# Fitting a minibinder to a putative transcriptional regulator

The surface this binder covers is a patch of β-strands and neighbouring loops, where hydrophobic side chains lie among charged ones. It belongs to a putative transcriptional regulator from Actinomycetes.

Target sequence: MGGFGPLERVVMDIVWDAAEPVTVRAVTEALDDRDLAYTTISTVLQKLFDKGWLERERIGRVWFYRAAVGRSDYAARVMHEALHESGGTRSTLLRFVDAMSDEEARMLRDLLSDGGGREDRGDSGDGGYSGGGRP

Starting minibinder, 71 residues: MNIEEQIARVRKVLKKYLTKEQWEGIIGVARKNADGSAEKALRWAKHFLPVLAEAGWLDKEAVKKILKELS

Every structure here is computed, and every effect on binding is a model's judgement of the interface rather than a measurement.

## 1. Trp57Glu

Problem: What happens when a binder loop trades a bulky aromatic for an acid, Trp57Glu?

Solution: Predicted binding is far stronger, and this mutant becomes the baseline. The starting design cannot be placed reliably on the target. Now binder Glu57 rests against target Gly60 and Arg61, forming a salt bridge with the arginine and a hydrogen bond to its backbone. Charge pairing probably helps anchor the loop.

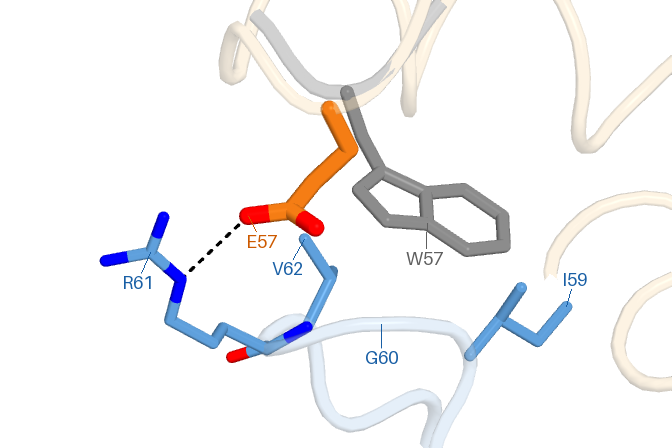
Trp57Glu beside target Gly60 and Arg61, with the old side chain gray, the new one orange and target residues blue. In every panel, a dashed line is a polar contact in that particular model; the text goes by what most predictions agree on, which may be fewer bonds.

## 2. Leu52Trp

Problem: How does a larger hydrophobic residue fare in the binder's third helix, with Leu52Trp?

Solution: It is expected to hurt badly. Leucine nestles against target Ile59, Val62 and Phe64, whereas tryptophan leaves the binder's placement uncertain. The indole may be too large for this patch.

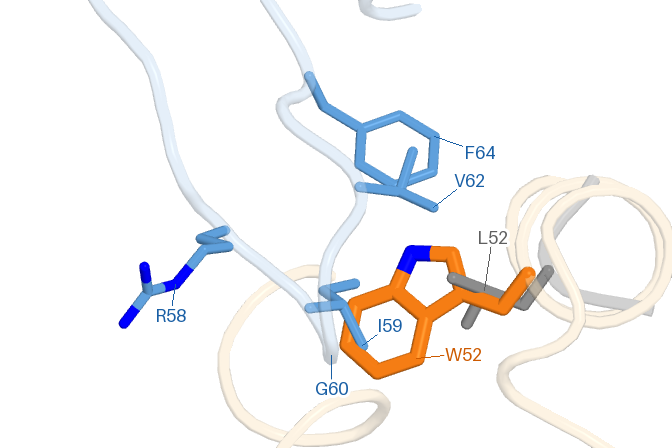
Leu52Trp laid onto the earlier design's pose, near target Ile59, Val62 and Phe64.

## 3. Trp44Tyr

Problem: What does exchanging aromatics in the third helix, Trp44Tyr, do?

Solution: The predicted effect is positive, and the change joins the baseline. Tryptophan lies against target Ala19, Glu20 and Pro21. Tyrosine keeps the latter two contacts and hydrogen-bonds to the Ala19 backbone. Binder Arg43 also gains a hydrogen bond to that backbone and a salt bridge with target Glu20, while binder Lys32 reaches target Glu57. The smaller ring may let the helices settle differently.

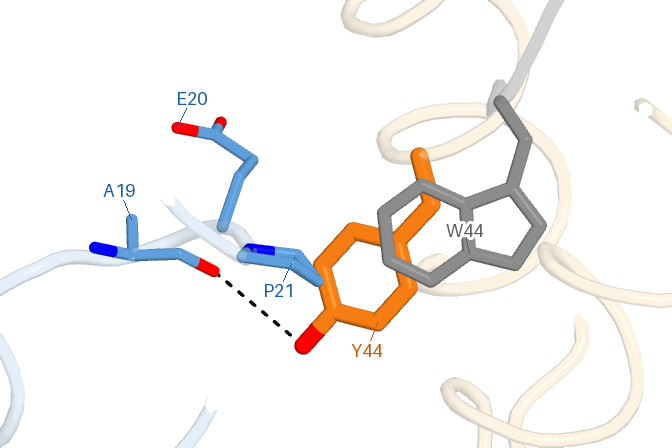
Trp44Tyr beside target Ala19, Glu20 and Pro21.

## 4. Tyr44Asn

Problem: What if that ring gives way to a small amide, Tyr44Asn?

Solution: Predicted binding is about the same, and tyrosine stays. Asparagine only grazes target Glu20 and Pro21, and binder positions 43 and 44 both lose their hydrogen bonds to target Ala19. Those bonds therefore seem insufficient to explain tyrosine's advantage over tryptophan.

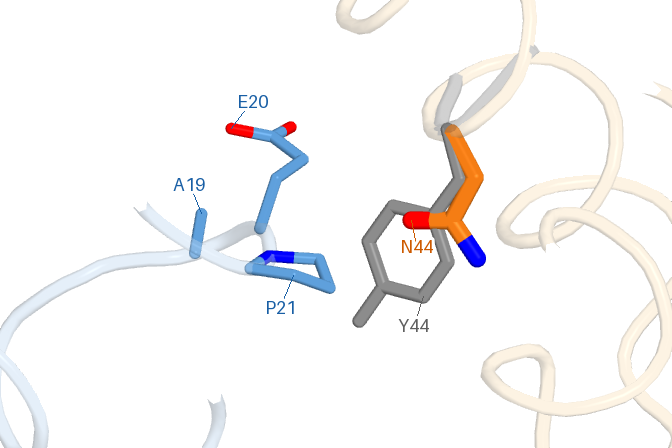
Tyr44Asn beside target Ala19, Glu20 and Pro21.

## 5. Asp35Tyr

Problem: How does Asp35Tyr, in the loop after the binder's second helix, compare?

Solution: The predicted effect is neutral, so aspartate remains. Its salt bridge with target Arg66 is replaced in the mutant by a hydrogen bond and packing against the same residue.

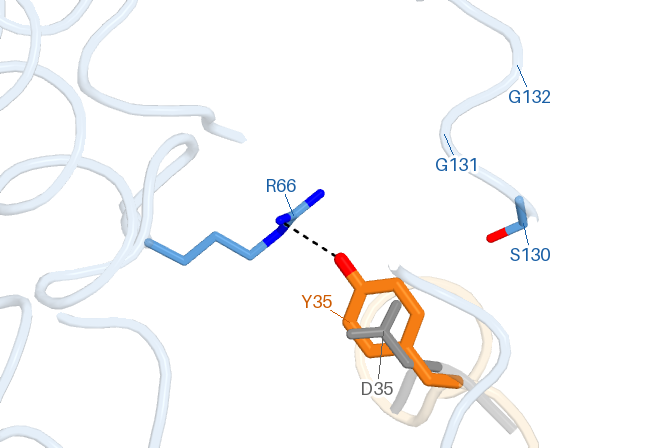
Asp35Tyr near target Arg66, Ser130, Gly131 and Gly132.

## 6. Leu52Phe

Problem: What does a single aromatic ring do at binder position 52, with Leu52Phe?

Solution: It is predicted to weaken binding greatly. Leucine's fit against target Ile59, Val62 and Phe64 gives way to an unreliable docking arrangement. Phenylalanine is hydrophobic too, so shape is the likelier cause.

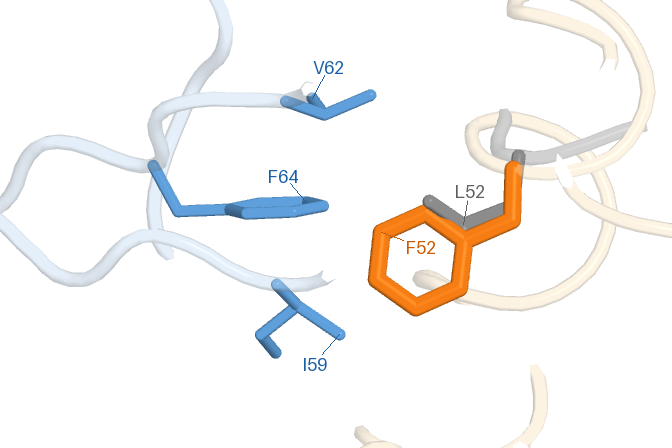
Leu52Phe beside target Ile59, Val62 and Phe64.

## 7. Asp35Lys

Problem: What follows from reversing a charge in the binder's loop, Asp35Lys?

Solution: Predicted binding hardly moves, and the baseline stands. The salt bridge with target Arg66 disappears, lysine finds no lasting partner, and binder Arg43 loses its hydrogen bond to target Ala19. The bridge appears dispensable.

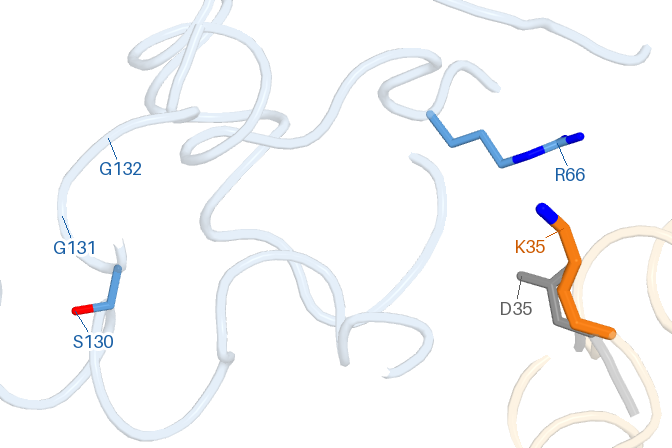
Asp35Lys near target Arg66, Ser130, Gly131 and Gly132.

## 8. Arg43Ile

Problem: Does it matter if the third helix swaps a charge for a hydrocarbon, Arg43Ile?

Solution: No real difference is predicted, and arginine is retained. Isoleucine merely brushes target Glu20, giving up the salt bridge there and the hydrogen bond to target Ala19. Such polar contacts may gain little over contact with water.

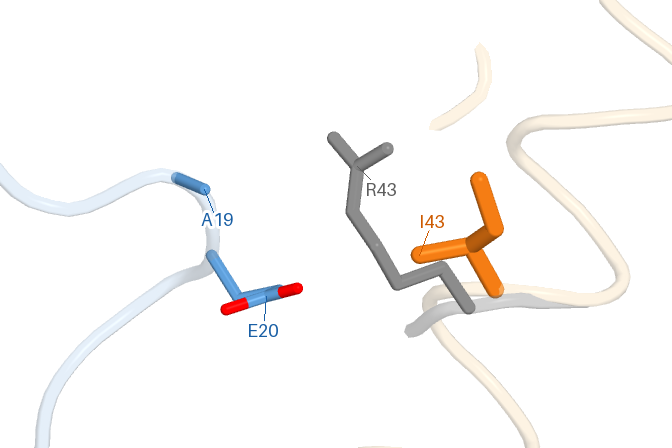
Arg43Ile beside target Ala19 and Glu20.

## 9. Phe48Leu

Problem: How does a smaller hydrophobic residue, Phe48Leu, suit the middle of that helix?

Solution: Predicted binding is weaker. Phenylalanine spans target Pro21, Ile59 and Phe64, but leucine misses Pro21. Binder Arg43 also loses its hydrogen bond to target Ala19. The ring's reach from strands to loop probably matters.

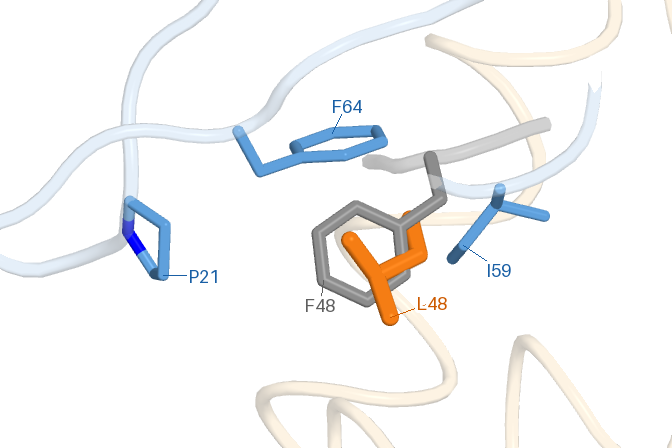
Phe48Leu beside target Pro21, Ile59 and Phe64.

## 10. Tyr44Ile

Problem: What about an aliphatic side chain one turn earlier, Tyr44Ile?

Solution: The predicted effect is strongly negative. Of tyrosine's contacts with target Ala19, Glu20 and Pro21, only a faint touch on Glu20 survives. Binder Arg43 and His47 lose hydrogen bonds to the backbones of target Ala19 and Pro21, respectively. Since asparagine is tolerated with little contact, isoleucine's β-branched shape or the lost His47 bond may be responsible.

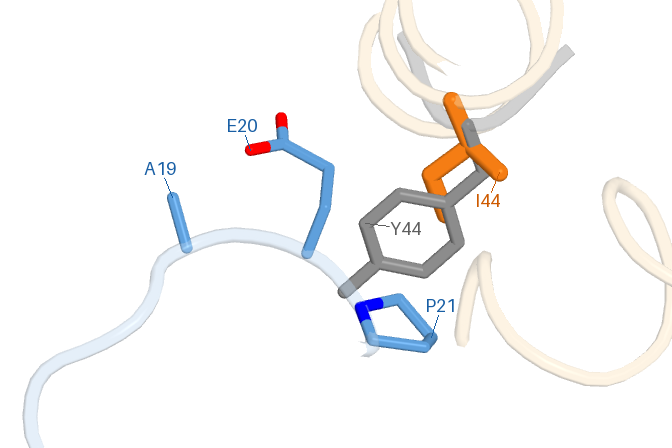
Tyr44Ile beside target Ala19, Glu20 and Pro21.

## 11. Leu52Tyr

Problem: How does a ring bearing a hydroxyl behave in the third helix, with Leu52Tyr?

Solution: Predicted binding is far weaker. Where leucine meets target Ile59, Val62 and Phe64, tyrosine yields no trustworthy placement. Its agreement with tryptophan and phenylalanine suggests there is too little room for an aromatic ring.

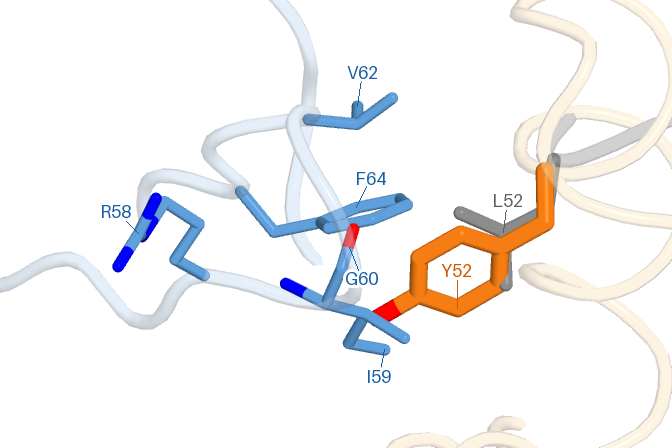
Leu52Tyr laid onto the earlier design's pose, near target Ile59, Val62 and Phe64.

## 12. Val29Trp

Problem: What does added bulk in the binder's second helix, Val29Trp, bring?

Solution: This change is expected to hurt severely. Valine sits against target Glu57 and Ile59, while the mutant has no dependable position on the target. Crowding against the strand is a plausible cause.

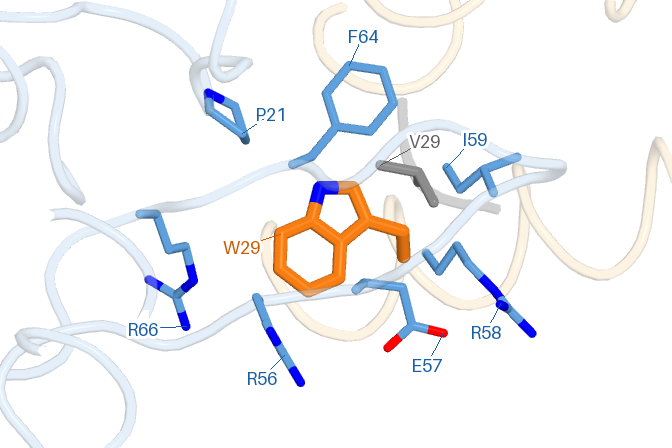
Val29Trp near target Glu57, Ile59 and Phe64.

## 13. Val51Asn

Problem: What if a third-helix position turns polar, through Val51Asn?

Solution: Predicted binding holds level, and valine stays. Asparagine keeps valine's contact with target Phe64 and adds target Thr23. Binder Glu54 meets target Arg25 but approaches the like charge of target Glu29, and binder Arg43 loses its hydrogen bond to target Ala19. Gains and losses may cancel.

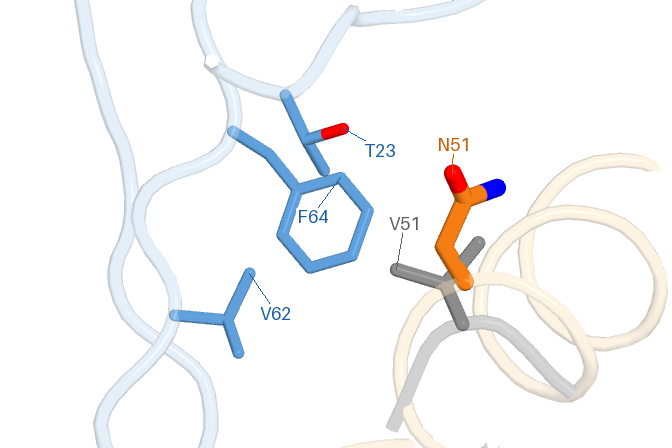
Val51Asn beside target Thr23, Val62 and Phe64.

## 14. Asn33Trp

Problem: How does the second helix respond when an amide becomes an indole, Asn33Trp?

Solution: The change is predicted to strengthen binding and enters the baseline. Asparagine touches target Pro21 and Arg66, hydrogen-bonding to the latter. Tryptophan touches both and spreads over target Glu55, Arg56, Glu57, Phe64 and Tyr65, with a hydrogen bond to Glu55 and a backbone hydrogen bond to Arg66. This coverage seems to outweigh the lost links from binder Arg43 to target Ala19 and from binder Tyr44 to target Glu20.

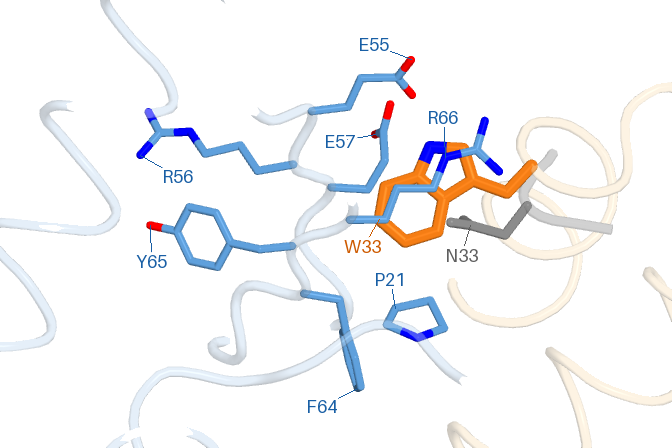
Asn33Trp beside target Pro21, Glu55, Glu57, Phe64 and Arg66.

## 15. Glu57Asp

Problem: Does shortening an acid in the binder's loop, Glu57Asp, matter?

Solution: The predicted effect is negligible, and glutamate is kept. Aspartate preserves the packing on target Gly60 and Arg61, along with the hydrogen bond and salt bridge to Arg61. Binder Arg43 and Tyr44 regain their links to target Ala19 and Glu20, respectively. Either length apparently serves.

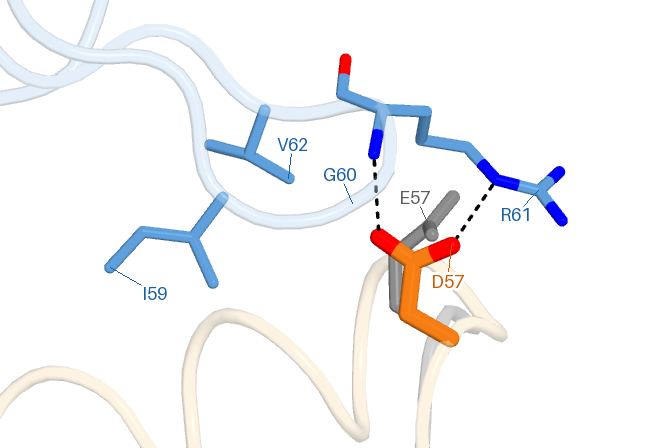
Binder Glu57Asp beside target Gly60 and Arg61.

## 16. Asp35Glu

Problem: What does lengthening a loop acid, Asp35Glu, do?

Solution: Predicted binding is essentially unchanged, so aspartate stays. Both acids form a salt bridge with target Arg66, at a binder position that tolerates every replacement tried.

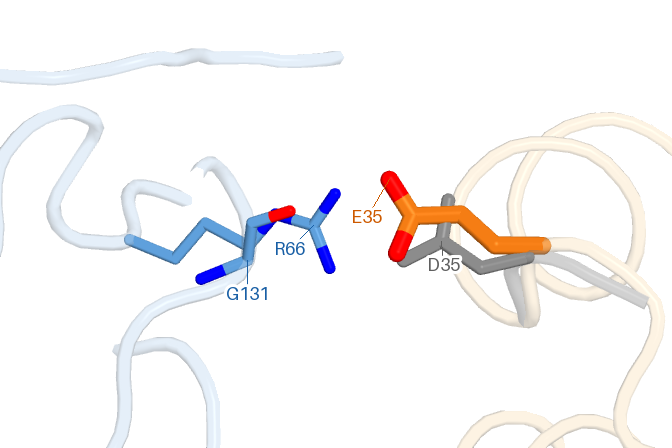
Asp35Glu near target Arg66 and Gly131, with the old binder laid onto the new pose.

## What the target wants

The best design carries Asn33Trp+Trp44Tyr+Trp57Glu. Its interface is modelled with confidence, and its predicted binding is far stronger than that of the start.

Final sequence: MNIEEQIARVRKVLKKYLTKEQWEGIIGVARKWADGSAEKALRYAKHFLPVLAEAGELDKEAVKKILKELS

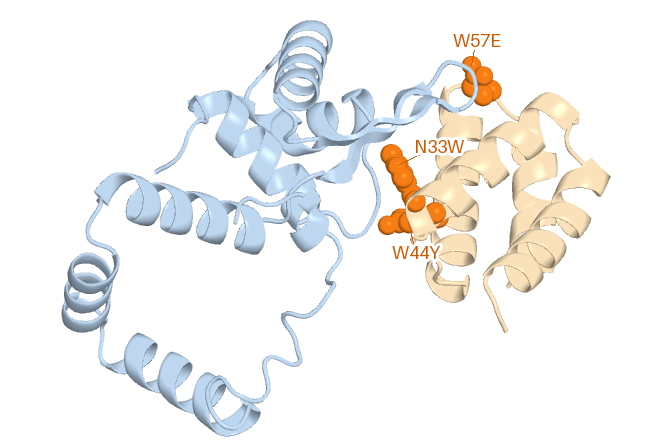
The whole final complex, with the target pale blue, the binder pale orange and side chains that differ from the start as orange spheres.

The predictions favor a hydrophobic centre in which binder Phe48 and Leu52 cover target Ile59 and Phe64, with a ring at 48 and leucine at 52. Around it, they favor tryptophan at binder position 33, lying across the strands, and an acid at binder position 57, facing target Arg61. Tyrosine or asparagine suits binder position 44, while positions 35, 43 and 51 accept the replacements tried.

The changes to avoid in the binder, by these predictions, are aromatics at 52, tryptophan at 29, 44 or 57, isoleucine at 44 and leucine at 48.